Side-chain swaps in a minibinder against a putative quinol monooxygenase

A protein surface built from strands and helices poses two chemical problems at once: its exposed backbone needs hydrogen-bond partners, and its nonpolar side chains must be covered without burying the charges around them. Such was the site on this target, a putative quinol monooxygenase from Ferrimonas, or possibly one domain of it.

Target sequence: MSRPISLTAVLRLKPGIDVQKGMTAIAAFCSDMRNEPGCCFAHAMQQNDDPYRFILWEQYHDSEAQQAHFLA

Starting binder, 89 residues: SSLAKKIAKEYVDDYNPMIVPSDASDEEIEARVKASLKAREERLRKAGLPVPGRFSTKERVARFKAQKAAAGKKPAQLKAGLKGFTPIN

In silico complex, binder last:
């Protein structure tokens, strides 16, 4: 049967980017992902002692769903 | 993808995705983490960009395992986040 696919990404905002603006962009990306077919969840977290660093965590129903998001 | 490129172009300078089956064994997770970090290092070196030393293989594996363990939990537990991190959505 299908195997769920996890995508985890570590990222850092560019120096000088307004942290609040960066947070808003990342949150909007996760919201868009949650609304796409085949997405189980999309979640973002900010590092407490480095506001420029984030972890994204997404899960898709299977490889086909993950690839569809990748190509969109 | 166009979305990943847009985020990297506008807001981030160190984007490192790793894609792995959610039921992957510890051995497969470790192998994929090593490959992902090696690929990131090569990409950054070719672009003339700094290679951050803060993401060790051990740390990346531990974070992935913690996220995988949380995947079977209720939304409230998931929204509580990981230690040292605060959810933003």
């Amino acid at each position: 049967m299908s195997r769920p696919i996890s995508l985890t990404a570590v990222l850092r905002l560019k120096p000088g980017i307004d942290v609040q603006k960066g947070m808003t962009a990342i949150a909007a990306f996760c919201s868009d992902m949650r609304n796409e077919p085949g997405c189980c969840f999309a979640h973002a977290m900010q590092q407490n002692d480095d506001p420029y660093r984030f972890i994204l965590w997404e899960q898709y129903h299977d490889s086909e769903a993950q690839q569809a998001h990748f190509l969109a | 993808s166009s979305l990943a490129k847009k985020i990297a172009k506008e807001y981030v300078d160190d984007y490192n995705p790793m894609i792995v089956p959610s039921d992957a064994s510890d051995e497969e997770i470790e192998a994929r983490v090593k490959a992902s970090l090696k690929a990131r290092e090569e990409r950054l070196r070719k672009a003339g960009l700094p290679v951050p030393g803060r993401f060790s293989t051990k740390e990346r594996v531990a974070r992935f395992k913690a996220q995988k363990a949380a995947a079977g939990k209720k939304p409230a537990q998931l929204k509580a986040g990981l230690k040292g991190f605060t959810p933003i959505n």

All structures and effects described here were computed from models, and none was measured. Each variant was made from the best design so far, called the template, and compared with it. Residues belong to the binder unless marked as the target's.

1. The first variant combined I7→T and M18→I. I7, in the first helix, had packed against target F29, while M18, in the first strand, had paired its backbone with target T8 and rested against it. The swaps left the predicted hold on the target looser and were dropped. No reliable pose emerged, though threonine's hydroxyl may have suited an aromatic neighbour poorly.

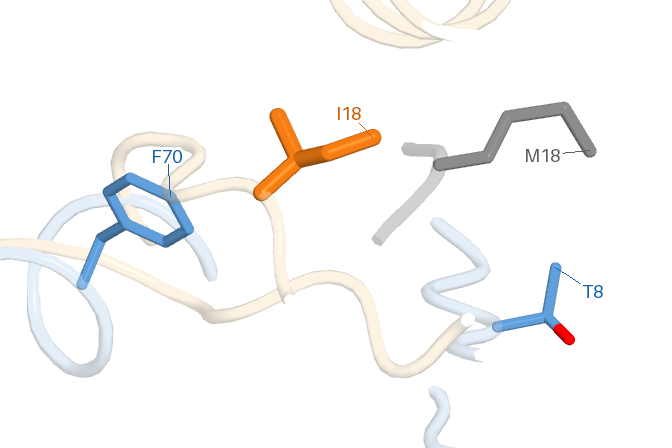
M18→I near target T8 and F70, with the variant laid onto the earlier design's pose; the old side chain is gray, the new one orange and target residues blue. In every panel, a dashed line is a polar contact in that particular model; the discussion ignores those that don't recur across predictions.

2. S22→D was paired with A71→S. Loop residue S22 had hydrogen-bonded to target P4, S6 and Q59, and A71, in the third helix, had touched target F41. The pair was predicted to roughly preserve affinity, and the template stayed. Because the binder could not be placed with confidence, this was weak evidence of tolerance.

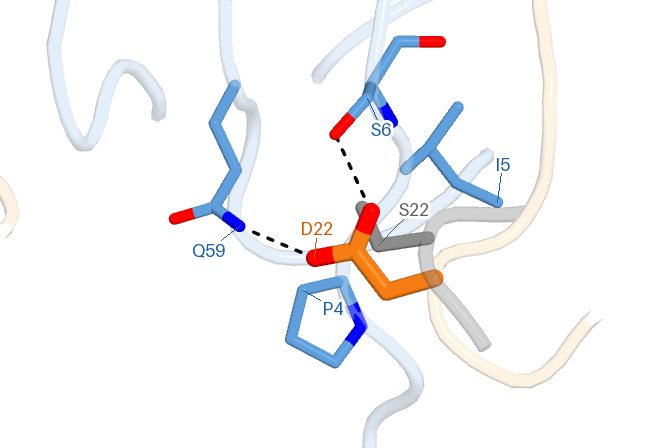
S22→D beside target P4, I5, S6 and Q59.

3. F64→Y and P87→V altered a third-helix ring lying on target S6 and T8 and a second-strand proline touching target H43. The modelled interface became neither stronger nor weaker, and neither swap was kept. The pose was again uncertain, so no new contacts could be assigned.

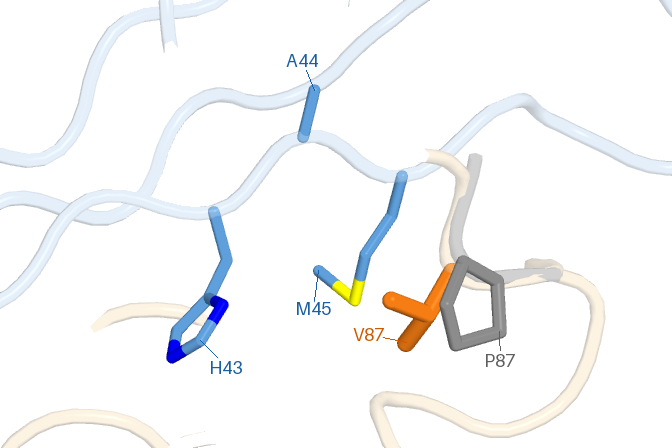
P87→V beside target H43, A44 and M45.

4. M18→I was next combined with I19→V in the first strand. M18 had paired with target T8, and I19 had packed on target L7 and Q66. The predicted hold became far tighter, and this variant became the template. I18 kept the backbone pairing, while V19 added target I5 to its contacts. Both side chains branch at the β-carbon, which favors strands, and the smaller valine may have seated better, although the credit could not be divided.

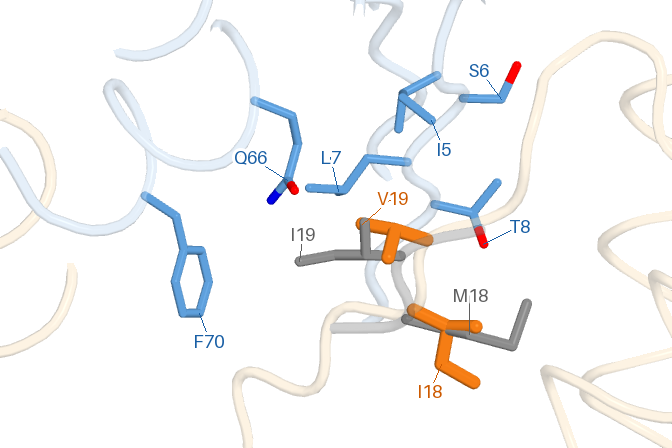
I19→V and M18→I among target I5, L7, T8, Q66 and F70.

5. S1→N accompanied the reversal V19→I. S1 had only grazed the target, near its D32 and E36, whereas V19 had lain against target I5, L7 and Q66. The pair was predicted to reduce affinity sharply and was discarded. N1 hydrogen-bonded to target E36, and I19 exchanged target I5 for F70. Since I18 remained, the result pointed to valine as important in the previous gain, though N1 may also have done harm.

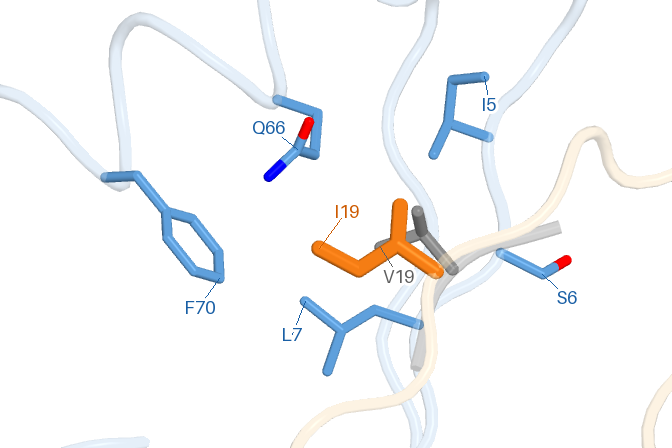
V19→I among target I5, L7, Q66 and F70.

6. L78→E and F85→K replaced a fourth-helix leucine on target W57 and a second-strand ring spanning target M45, Q46, Q47 and I55. Under these swaps the computed interface became weaker, so the template stood. E78 made no stable contact, and K85 retained only target I55. Charged groups were probably poor covers for this largely nonpolar face.

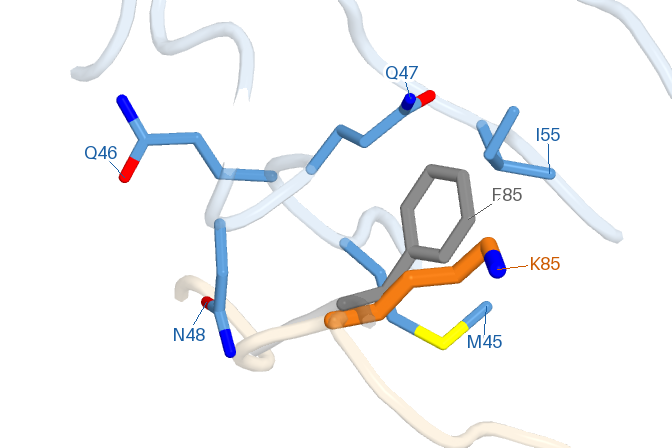
F85→K beside target M45, Q46, Q47 and I55.

7. P17→K and V20→R both lay in the first strand, where P17 had packed on target L7 and F70 and V20 had paired with the backbone of target S6. They left the predicted hold much looser and were rejected. No dependable pose was found, but two long, charged side chains may have disturbed the close strand pairing.

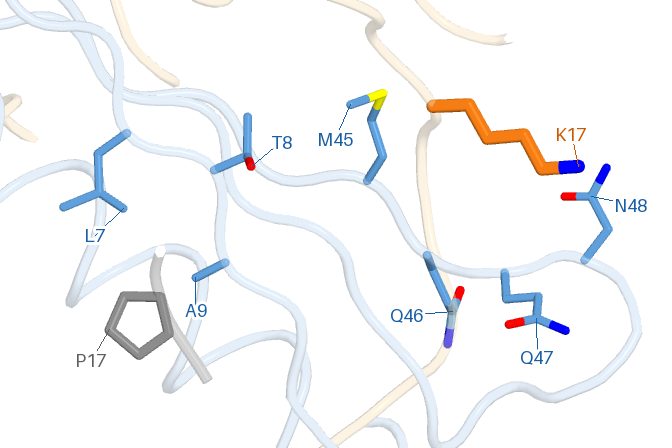
P17→K, laid onto the earlier design's pose, with target L7, T8 and A9 among the residues drawn.

8. L3→A shortened a first-helix residue touching target D32, and Y15→F removed the hydroxyl from a strand residue on target A9 and L11. The variant was predicted to reduce affinity and was set aside. A3 scarcely reached target D32, while F15 kept its partners and added target F70. Lost helix packing may have outweighed that addition, though the contacts did not settle the cause.

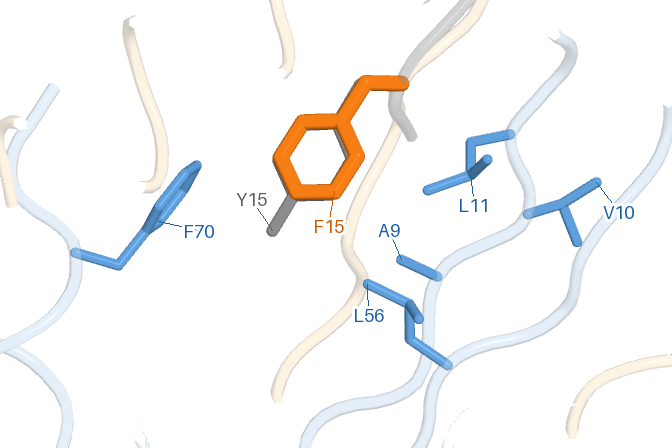
Y15→F beside target A9, L11 and F70.

9. I18→K was tested with F55→L. I18 had paired with target T8, and loop residue F55 had rested on target V10 and R53. The modelled interface became far weaker, and neither swap survived. In the absence of a trustworthy pose, a charge in the paired strand and the loss of a flat ring were both plausible causes.

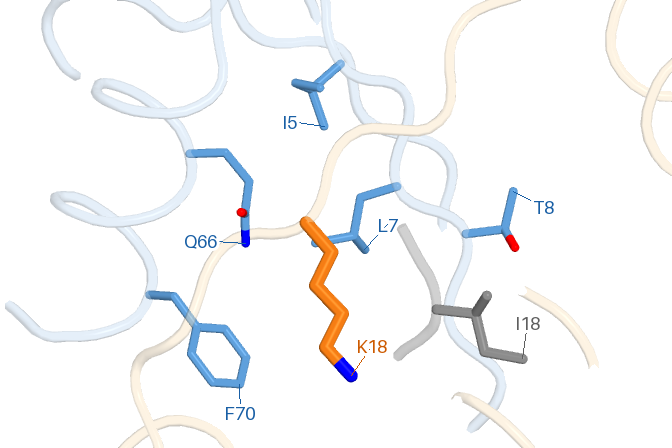
I18→K, laid onto the earlier design's pose, near target L7, T8 and F70.

10. Q67→R changed a third-helix residue on target W57, and I88→E changed one that had nestled among target M23, I26, A44 and F54. The predicted hold was much looser, and the template was retained. The complex could not be modelled reliably, but burying a carboxylate in that nonpolar pocket would probably have been costly.

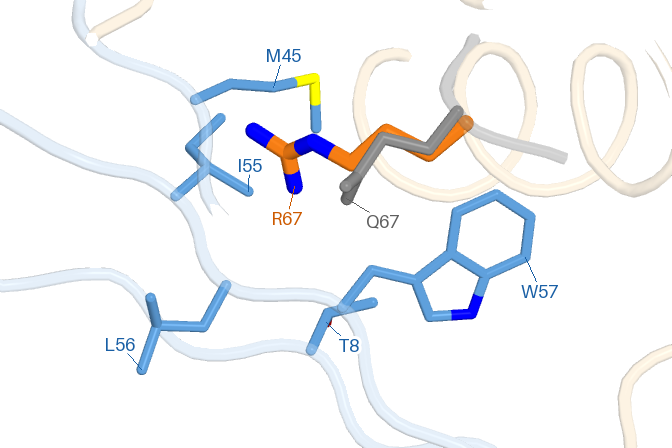
Q67→R, laid onto the earlier design's pose, near target M45, I55 and W57.

11. K9→F was combined with P75→Q. K9, in the first helix, had made a backbone hydrogen bond to target K14, and P75, in the fourth, had no lasting contact. The swaps were predicted to lower affinity and were not adopted. Q75 merely brushed target H43, but F9 settled among target L11, R12, L13, G22, I26 and F54. Meanwhile A8 displaced Y11 as the backbone partner of target K14, suggesting that the ring gained its packing by shifting the chain out of a better register.

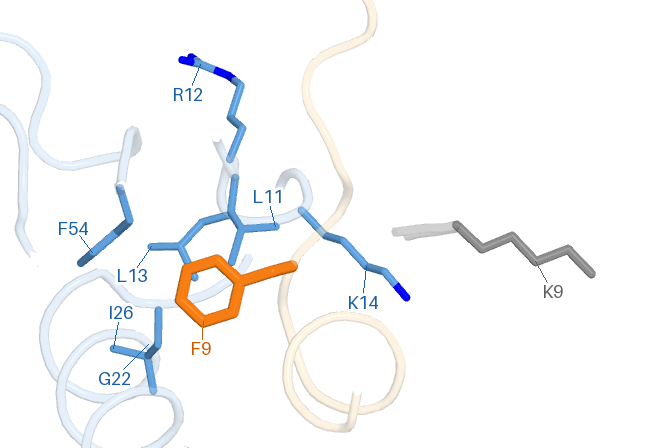
K9→F among target L11, L13, I26 and F54, with the old binder laid onto the new pose.

12. I7→L and R63→N altered the first-helix contact with target F29 and a third-helix arginine that had hardly reached target I55. The computed interface became stronger, and the variant became the template. L7 spread across target A25, I26 and F29, while N63 packed on target T8 and I55 and hydrogen-bonded to target W57. Leucine's different branching and asparagine's compact amide may each have improved the fit.

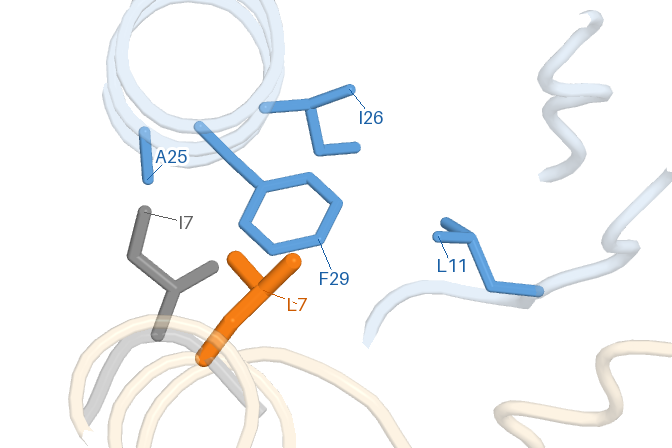
I7→L beside target L11, A25, I26 and F29.

13. A4→Q enlarged a first-helix residue on target F29, and I88→L reshaped the occupant of the pocket formed by target M23, I26, A44 and F54. They left the predicted hold about as it was, and the template remained. Both new residues kept the old contacts, so the pocket appeared to accept either aliphatic isomer.

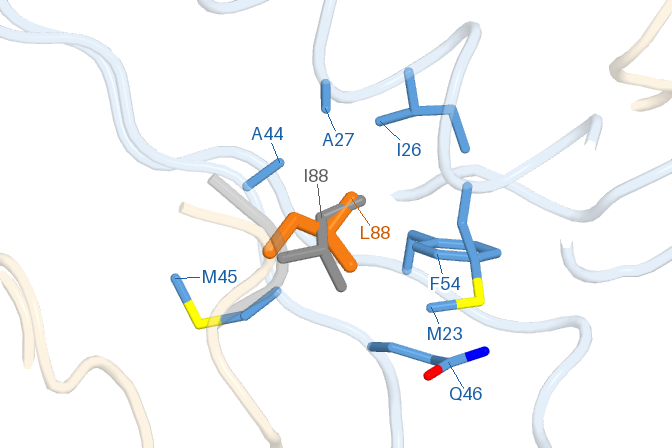
I88→L among target M23, I26, A44 and F54.

14. V19→L and A71→Y added bulk where V19 had touched target I5, L7 and Q66, and A71 target F41. The pair was predicted to reduce affinity and was dropped. L19 kept the same partners and Y71 added target W57, but A66 and Q67 lost contact with target W57 and F41, respectively. The tyrosine may have pushed its helix aside, or leucine may have crowded the strand.

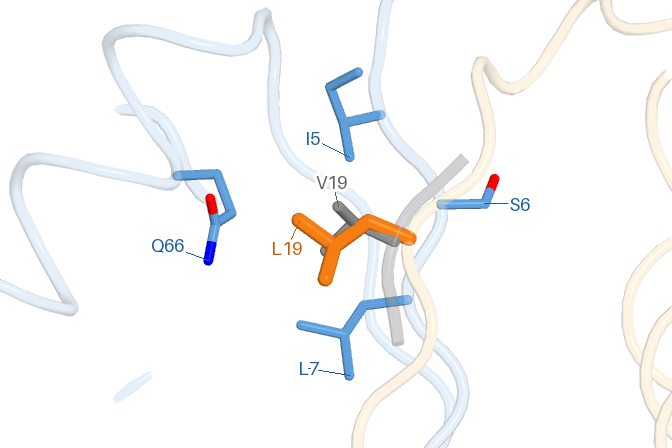
V19→L beside target I5, L7 and Q66.

15. D23→W replaced a loop residue salt-bridged to target R3, alongside I88→L in the nonpolar pocket. The modelled interface became neither stronger nor weaker, and the template was unchanged. L88 again held the pocket contacts, while W23 lay against target R3 and P4. That packing may have compensated for the lost salt bridge.

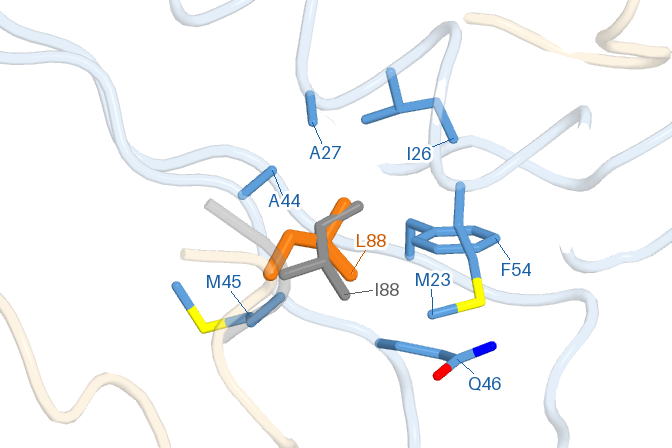
I88→L in a second variant, with target M23, I26, A44 and F54.

16. V19→Y was joined by Q67→L. V19 had packed on target I5, L7 and Q66, while Q67, in this template, had hydrogen-bonded to target S6 and the backbone of target L7 and touched target F41 and W57. The predicted hold was looser, and both swaps were discarded. Y19 kept its partners and added a hydrogen bond to target Q66, whereas L67 packed on target M45 and W57 but made no hydrogen bonds. Those lost bonds, or excess bulk at position 19, could have explained the decline.

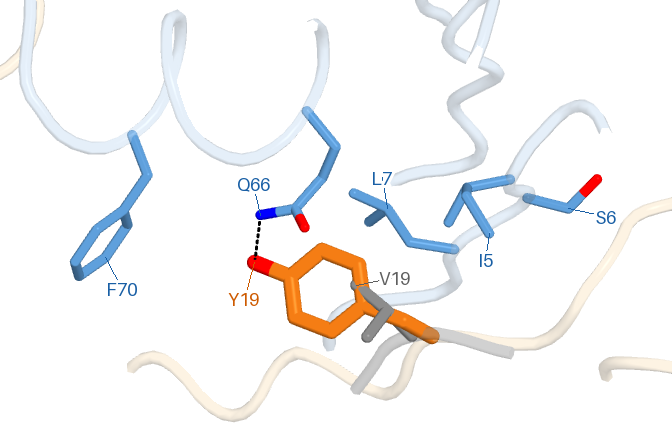
V19→Y among target I5, L7, Q66 and F70.

17. A8→V enlarged a first-helix residue that had only skimmed target K14, and L78→M changed one lying on target F41, H43 and W57. The pair was predicted to enhance affinity and was carried forward. V8 packed against target A25, I26, F29 and L71, taking over the first two from L7, while M78 kept target F41 and W57. Fuller coverage of the helical patch was a likely reason, though methionine's flexibility may also have helped.

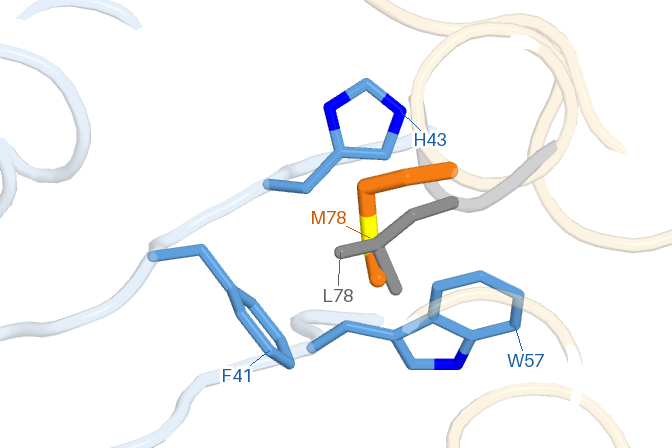
L78→M beside target F41, H43 and W57.

This last variant was the best overall, with a confidently modelled interface and a predicted hold far tighter than at the start. It carried I7→L, A8→V, M18→I, I19→V, R63→N and L78→M.

Final binder: SSLAKKLVKEYVDDYNPIVVPSDASDEEIEARVKASLKAREERLRKAGLPVPGRFSTKERVANFKAQKAAAGKKPAQMKAGLKGFTPIN

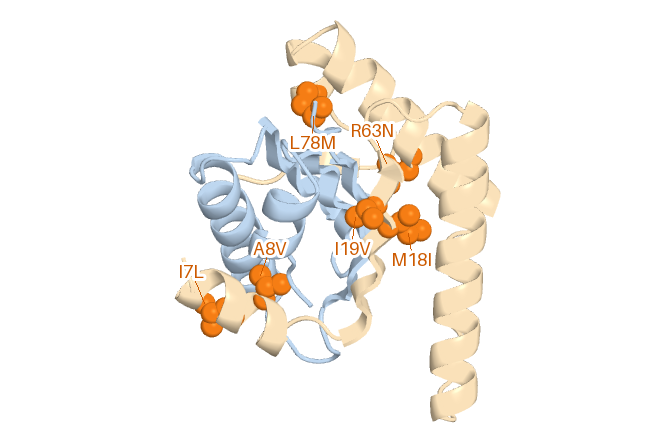
The final complex, with the target pale blue, the binder pale orange and side chains that differ from the start shown as orange spheres.

The predictions favored a binder that paired its backbone with two target stretches, from P4 to K14 and from A44 to N48. In the first pairing they preferred compact, β-branched I18 and V19, and every variant with a larger residue at 19 fared worse than its valine template. They also favored aliphatic L7 and V8 by the target helix bearing A25, I26 and F29, methionine at 78 over target F41 and W57, aromatic F55 and F85, and isoleucine or leucine at 88. Amides at 63 and 67 supplied hydrogen bonds beside the packing.

Because swaps came in pairs, these preferences remained inferences. The models argued against new charges in the first strand or at nonpolar positions 78, 85 and 88, and against large rings at 9 or 71, whose extra contacts came at the expense of existing ones.